# Design review: a nanobody against a PadR-domain protein

The target was a PadR N-terminal domain-containing transcription regulator from Eubacteriales, possibly represented by a single domain.

Target sequence: MESRFAQQLKKGVLDMVVLRLICERDTYGYELLQELEKKGESFFRLKEGTLYPVLYRLEDNGLIRASWKTGEGRVSPKKYYQITEDGKRVLEEYQEIWERFSACVDRLCGEEGK

Starting binder, a 125-residue nanobody (VHH): EVQLVESGGGVVQPGGSLRLSCAASGFTIGDGGMYWYRQAAGIERELIAYITIMGRKTYVDSVKGRFTISRDNSENTMYLQMNSLRAEDTGLYYCARYDLEADRFGWFSNLRLHWGQGTLVTVSS

Predicted structure:
């Protein structure tokens, strides 16, 4: 069972992490779930009910855009997401905020010898 | 209330210089990225330079080496030093920022780019 603290931490950075993965390559929801779990070493194991509201919000804010694609050999189309220019700039700002935040937390939480 | 007010525009001969200012109120400019855009007649606004939270500066190719972005956090003001101006630099210059602080329910609200009213730069005789 995941702690409330861990849940709150994920909630605070989820938009940034999802946006980053889409920045690395165009992708779709199920693939994102798998990449989040793999790269997050199971810490970012999300359900569809958690991921898709994030994708909807990113799209509504103009940070990603979607298109329907039928891959080779596929019967039904999938909704692929691509980062926008606004998305790239906002992602950069999120990452710099995170870098400052994490460094400050490390100092405040007793990084002795640092 | 978030406000961005550009100033420093004017008429200058080719090869001349201008320094634009972007005075910010309602937020601290050091807490987010700050952007300069310009708009020539009949063209969409284009990003030309920006400065990040950490102070990293980025320029489009057409202005590299001629324009310098900077900010003064104590005066809550961003600047654009424009040197070696050319006729194609003529246009309205806007400063902008992304609103990363959504409504009171957190970061789920719409992110918007906030703009100033613009300052006109004319490079010609």

Numbering is sequential along each chain and follows no antibody scheme. Residues belong to the binder unless marked as the target's.

The site centred on a helical stretch of the target bearing acidic Asp86, Glu92, Glu93 and Glu96, basic Arg89 and Arg100, and nonpolar Val90 and Ile97. In the starting design, the binder's CDR1 loop met target Glu93, and CDR2 lay against target Glu92 and Glu96. CDR3 covered target Asp86 and Val90 and extended to a second patch, made of target Lys11, Arg57, Asn61 and Leu63.

All structures and effects on binding came from a prediction model, and none was measured. Each candidate was made from, and compared with, the best design so far, called the parent.

## CDR1 and CDR3 around target Glu93 and Arg100

The first candidate, carrying alanine in place of Gly33 in CDR1, was predicted to underperform the parent in binding the target. Gly33 had made a backbone hydrogen bond to target Glu93. The variant could not be placed reliably, so its contacts offered no explanation, and glycine stayed.

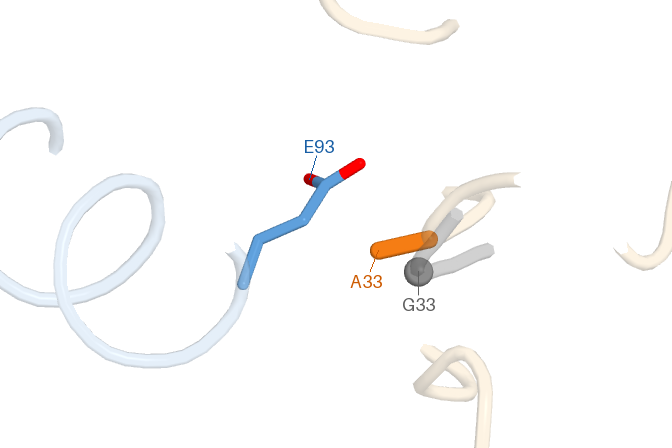
Alanine in place of Gly33 beside target Glu93, with the old residue in gray, the new in orange and the target's in blue. Each close-up shows one of several predicted models, with close polar atoms joined by dashes; the discussion ignores those that don't recur across predictions.

With lysine in place of Leu100 in CDR3, predicted affinity decreased. Leucine had rested against target Glu93, and the model found no dependable arrangement for the lysine variant. A positive charge might seem suited to a glutamate neighbour, but this position may have depended more on nonpolar packing. Leucine was kept.

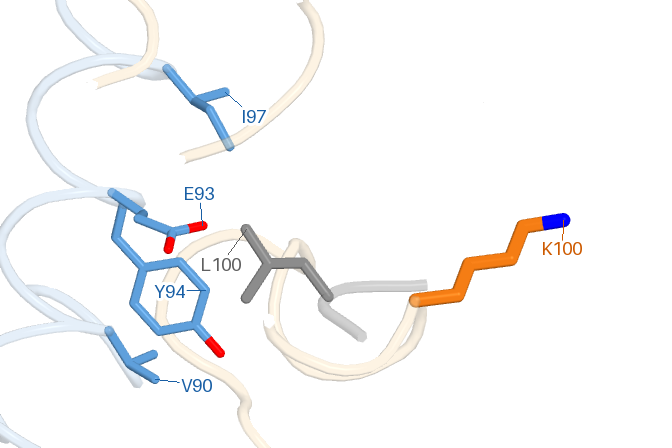
Lysine in place of Leu100, overlaid on the parent's pose, with target Val90, Glu93, Tyr94 and Ile97.

In comparison to the parent, the candidate carrying arginine in place of Gly32 in CDR1 showed a large gain in predicted affinity. Glycine had only grazed target Glu93, whereas arginine formed a salt bridge with it, probably because its long side chain brought a positive charge within reach. Ile53 gained packing against target Glu93 and Arg100, as did Leu100 against target Val90. Meanwhile, Tyr35 lost its hydrogen bond and packing with target Glu93, and Thr52 its packing with target Glu96. This candidate became the parent.

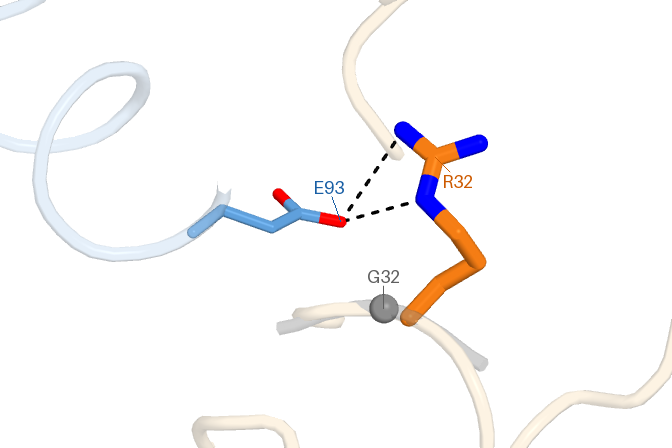
Arginine in place of Gly32, with target Glu93.

By the model's reckoning, tyrosine in place of Asp31 in CDR1 made a weaker binder. The parent's aspartate had formed a salt bridge with target Arg100, while the neutral ring merely lay against that residue. Ile53 and Met54 also lost their packing with target Arg100, and Ile53 with target Glu93. Ring contact appeared a poor exchange for the charge pair, and the replacement was dropped.

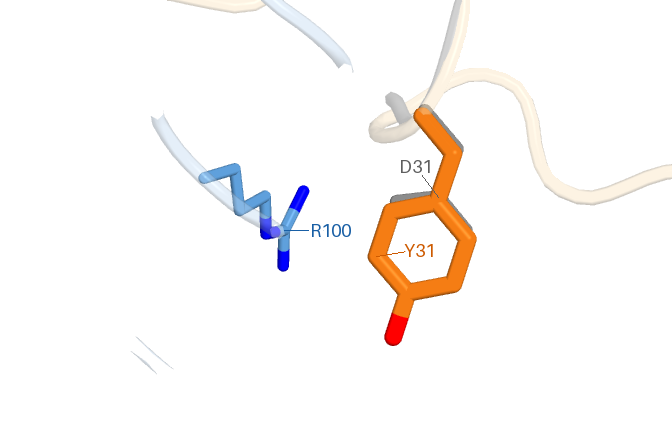
Tyrosine in place of Asp31, with target Arg100.

## CDR3 near target Asn61, and the edge of CDR2

Aspartate in place of Arg112 in CDR3 sharply lowered predicted binding. Arginine had lain against target Asn61 and Gly62 and formed a salt bridge with target Asp86. The variant had no trustworthy pose, but reversing the charge plausibly turned that attraction into repulsion. Arginine stayed.

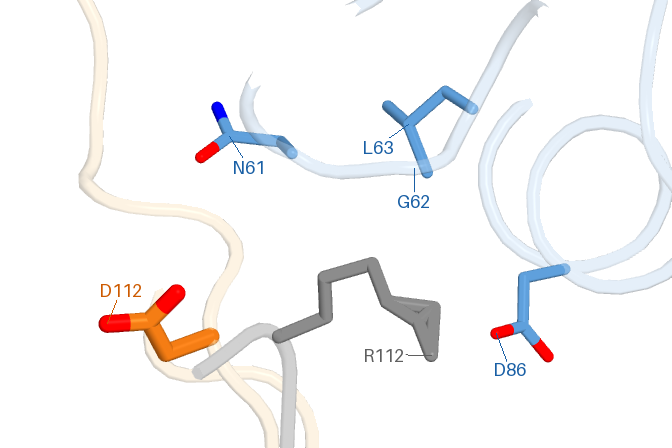
Aspartate in place of Arg112, with target Asn61, Gly62, Leu63 and Asp86.

The next candidate carried lysine in place of Arg56 in CDR2 and leucine in place of Phe108 in CDR3, and it outperformed the parent in modelled binding. Arg56 had formed salt bridges with target Glu92 and Glu96, of which lysine kept only the former. Phe108 had no consistent contact in the parent, while leucine settled against target Asn61 and made a backbone hydrogen bond to it.

Asn110 also gained a backbone hydrogen bond to target Asn61, and Trp107 recovered its starting contacts with target Lys11 and Arg57, although Ile53 lost its packing with target Glu93. The smaller leucine may have let CDR3 sit closer, but neither replacement was tested alone, so neither could be credited. Both were carried forward.

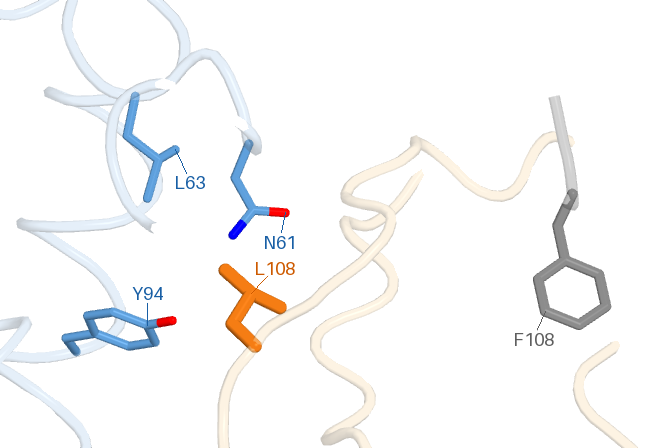
Leucine in place of Phe108, with the previous binder overlaid on the new pose beside target Asn61, Leu63 and Tyr94.

With arginine in place of Ser109 in CDR3, predicted affinity was roughly maintained. Both residues only brushed target Asn61, suggesting that the added length and charge found no useful partner. The parent was retained.

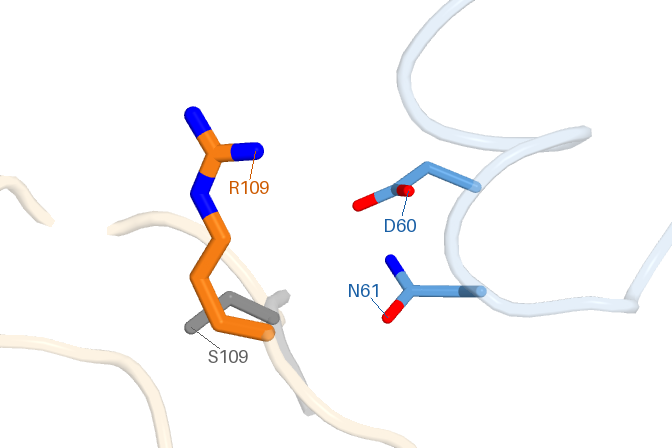
Arginine in place of Ser109, with target Asp60 and Asn61.

## The helical face from target Asp86 to Arg100

Compared with the parent, the candidate with aspartate in place of Gly33 showed a large loss of predicted affinity. Glycine had held a backbone hydrogen bond to target Glu93, and the variant could not be positioned with confidence. A carboxylate so near that glutamate could have caused both crowding and repulsion. It was not adopted.

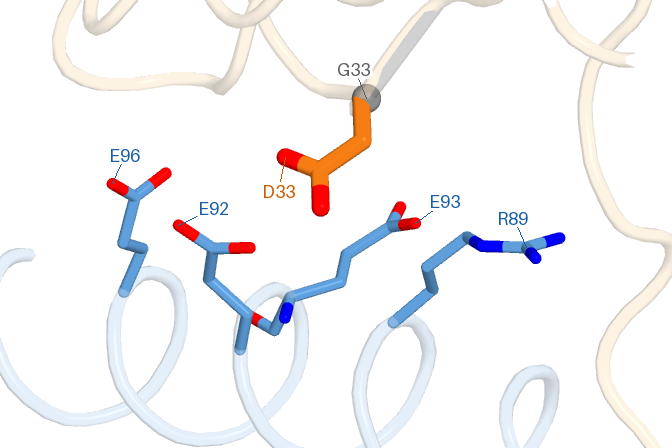
Aspartate in place of Gly33, overlaid on the parent's pose, with target Arg89, Glu92, Glu93 and Glu96.

The model judged the candidate with phenylalanine in place of Tyr50 in CDR2 and histidine in place of Tyr98 in CDR3 a far weaker binder. Tyr50 had hydrogen-bonded to target Glu92. Tyr98 had hydrogen-bonded to target Asp86 and Arg89 and packed against both, as well as target Val90. No reliable pose emerged. Removing the tyrosine hydroxyls may have cost those bonds, though the effects could not be separated, and both tyrosines stayed.

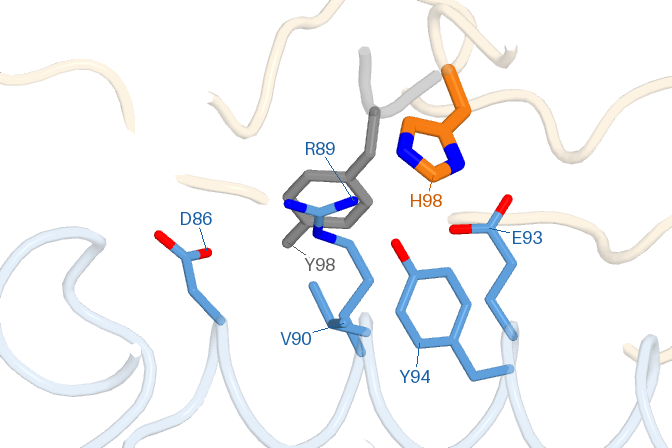
Histidine in place of Tyr98, with target Asp86, Arg89, Val90, Glu93 and Tyr94.

In CDR2, lysine in place of Thr52 together with tyrosine in place of Ile53 greatly lowered computed binding. Thr52 had packed against target Glu92 and Glu96 and hydrogen-bonded to the latter. Ile53 had made a backbone hydrogen bond to target Glu96 and rested on it and target Ile97. The variant's placement was uncertain, but the larger side chains may have overfilled a close-fitting region. The pair was discarded.

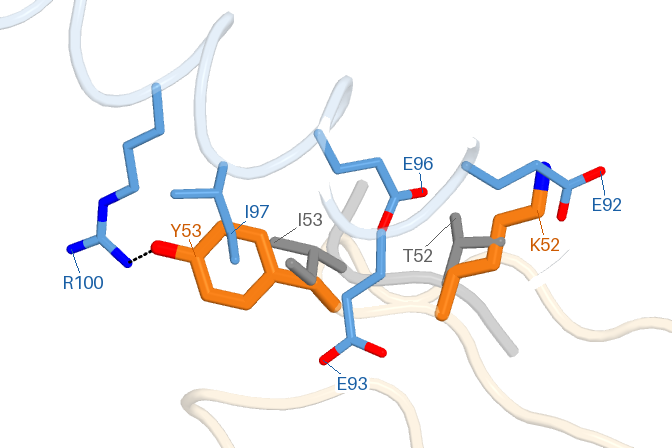
Lysine in place of Thr52 and tyrosine in place of Ile53, with target Glu92, Glu93, Glu96, Ile97 and Arg100.

A candidate carrying histidine in place of Gly33 and glutamate in place of Thr52 was predicted to underperform the parent by a wide margin. The original residues had hydrogen-bonded to target Glu93 and Glu96, respectively, and the new contacts could not be established. Histidine's bulk, an added acid facing an acidic surface, or both could have been responsible. Neither was kept.

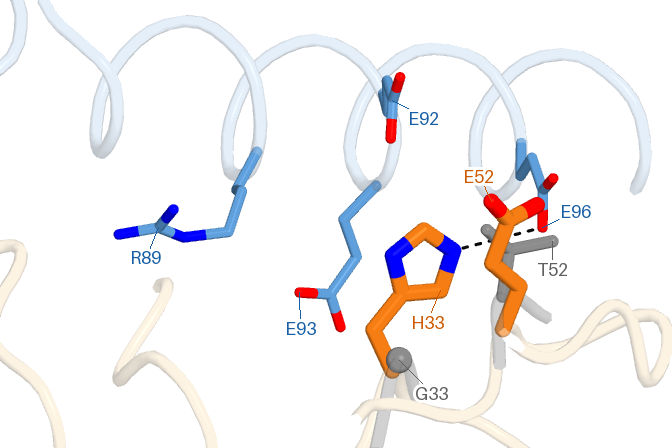
Histidine in place of Gly33 and glutamate in place of Thr52, with target Arg89, Glu92, Glu93 and Glu96.

With tryptophan in place of Asp31, expected affinity decreased. The salt bridge to target Arg100 gave way to packing, and framework residue Leu47 lost contact with target Arg89. As with tyrosine, an aromatic ring seemed unable to make up for the missing negative charge. Aspartate remained.

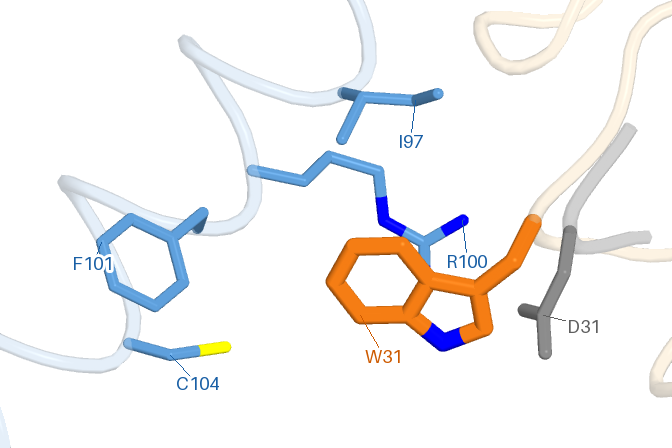
Tryptophan in place of Asp31, with target Ile97, Arg100, Phe101 and Cys104.

Relative to the parent, the candidate with arginine in place of Tyr98 showed a steep loss of modelled affinity. Arginine formed a salt bridge with target Asp86 and still touched target Val90, but gave up tyrosine's hydrogen bond and packing with target Arg89. The backbone hydrogen bonds from Met54 to target Glu96 and from Leu108 to target Asn61 disappeared, along with Leu100's contact with target Val90.

New packing of Trp107 against target Leu14, and of Leu108 against target Asp15 and Tyr94, suggested that CDR3 had shifted. Neutral tyrosine probably suited the adjacent acid and base better than a positive side chain did, and it was retained.

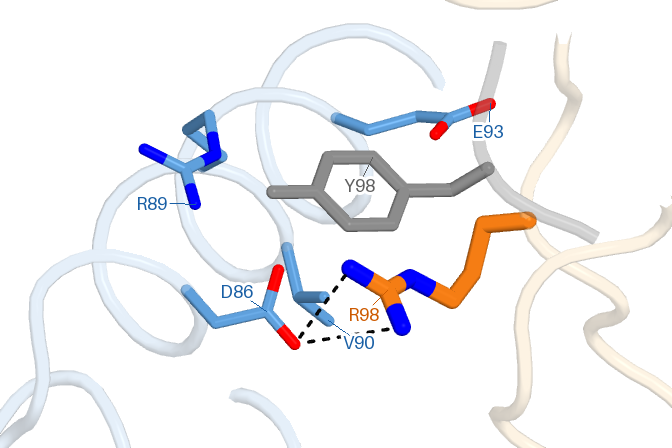
Arginine in place of Tyr98, with target Asp86, Arg89, Val90 and Glu93.

## CDR1 and CDR2 at target Glu93 and Glu96

Alanine in place of Gly33, tried again on the current parent, made a stronger binder by the model's reckoning. It preserved the backbone hydrogen bond to target Glu93 and added packing against that residue. The same replacement had fared worse in the starting design, before Arg32, Lys56 and Leu108 were present. Neighbouring Arg32 may have positioned the loop so that a methyl group fitted, although that link was not isolated. This candidate became the parent.

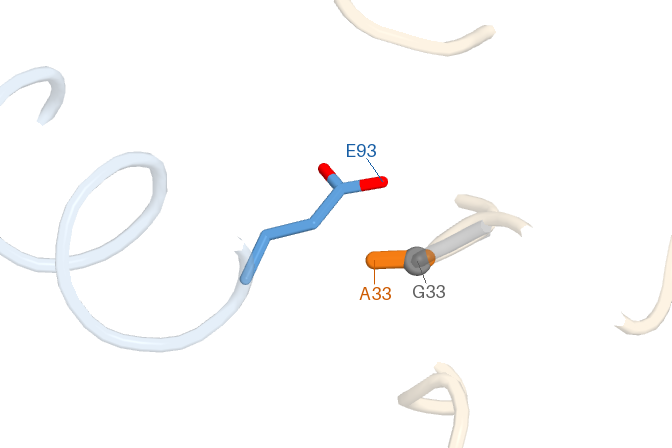
Alanine in place of Gly33, with target Glu93.

Tyrosine in place of Arg32 lowered predicted binding substantially. The salt bridge to target Glu93 was reduced to a glancing contact, and Leu108 lost its packing against target Asn61. Size alone apparently could not substitute for charge, and arginine stayed.

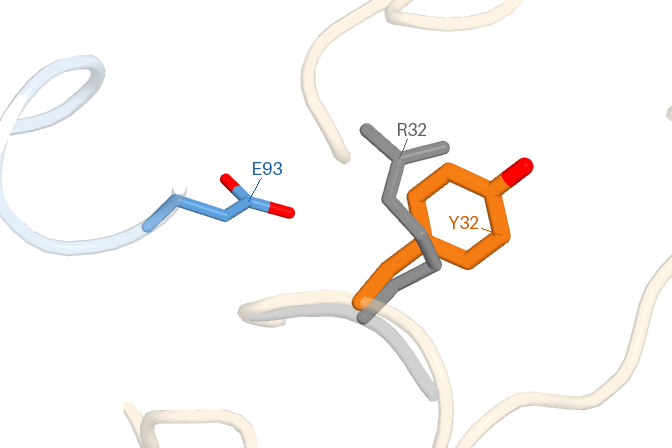
Tyrosine in place of Arg32, with target Glu93.

The candidate with glycine in place of Arg32, a return to the starting residue, fell far short of the parent in computed binding. Glycine scarcely reached target Glu93, so the salt bridge vanished, and Ala33 lost its packing there too. Trp107 gained contact with target Asp15, which did not compensate. The result fitted the idea that Arg32 supported Ala33, and the parent was kept.

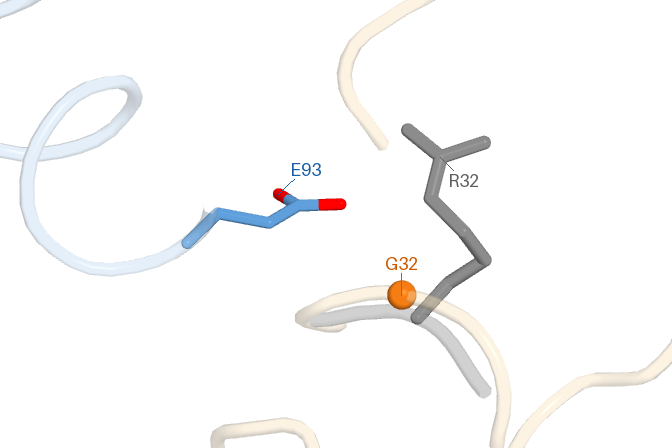
Glycine in place of Arg32, with target Glu93.

With valine in place of Thr52 and threonine in place of Ile53, predicted affinity decreased greatly. Valine packed against target Glu92 and Glu96 but, lacking a hydroxyl, lost the hydrogen bond to the latter. Thr53 hydrogen-bonded to target Glu96, yet lacked isoleucine's backbone bond and its packing against target Glu96 and Ile97. Met54 also lost contact with target Arg100. Exchanging the polar and nonpolar roles seemed to spoil the fit, though either replacement could have dominated. Both were dropped.

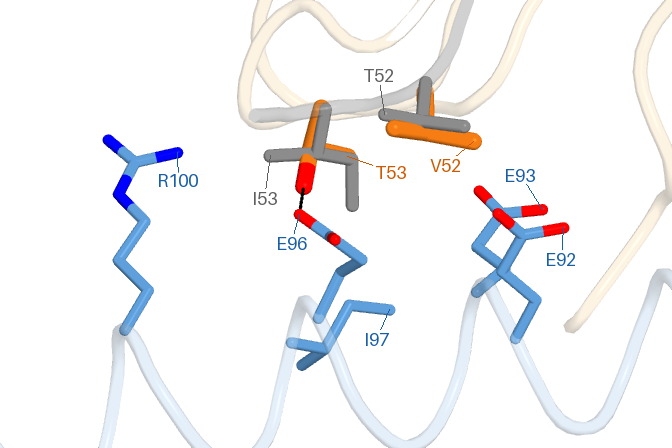
Valine in place of Thr52 and threonine in place of Ile53, with target Glu92, Glu93, Glu96, Ile97 and Arg100.

## The interface as a whole

The best design carried arginine in place of Gly32, alanine in place of Gly33, lysine in place of Arg56 and leucine in place of Phe108. It was predicted to bind far better than the start, with moderate confidence in its modelled interface.

Final sequence: EVQLVESGGGVVQPGGSLRLSCAASGFTIGDRAMYWYRQAAGIERELIAYITIMGKKTYVDSVKGRFTISRDNSENTMYLQMNSLRAEDTGLYYCARYDLEADRFGWLSNLRLHWGQGTLVTVSS

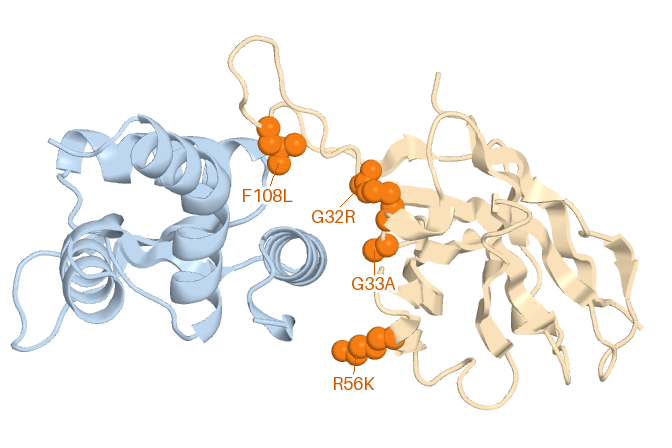
The final complex, with the target in pale blue, the binder in pale orange and the side chains that differ from the start as orange spheres.

In CDR1, the predictions favoured complementary charges: Arg32 against target Glu93, the clearest single gain, and Asp31 against target Arg100. Aromatic replacements fared worse at both. Position 33 suited a small residue, with alanine preferred only in the later background that included Arg32.

In CDR2, the favoured arrangement put Thr52's hydroxyl and the backbone of Ile53 and Met54 at target Glu96, nonpolar Ile53 against target Ile97, and Tyr50 and Lys56 at target Glu92. The evidence here came from paired replacements, so individual preferences were less certain.

In CDR3, the predictions favoured Tyr98 across target Asp86, Arg89 and Val90, nonpolar Leu100 beside it, and backbone hydrogen bonds from Leu108, Asn110 and Leu111 to target Asn61. Position 109 tolerated arginine without benefit. Arginine was much preferred to aspartate at 112, although it was not among the final contacts.

The predictions argued against acids at 33 or 112, enlarging 52 and 53 together, and trading an established contact at 98 or 100 for a positive charge simply because a target acid lay nearby.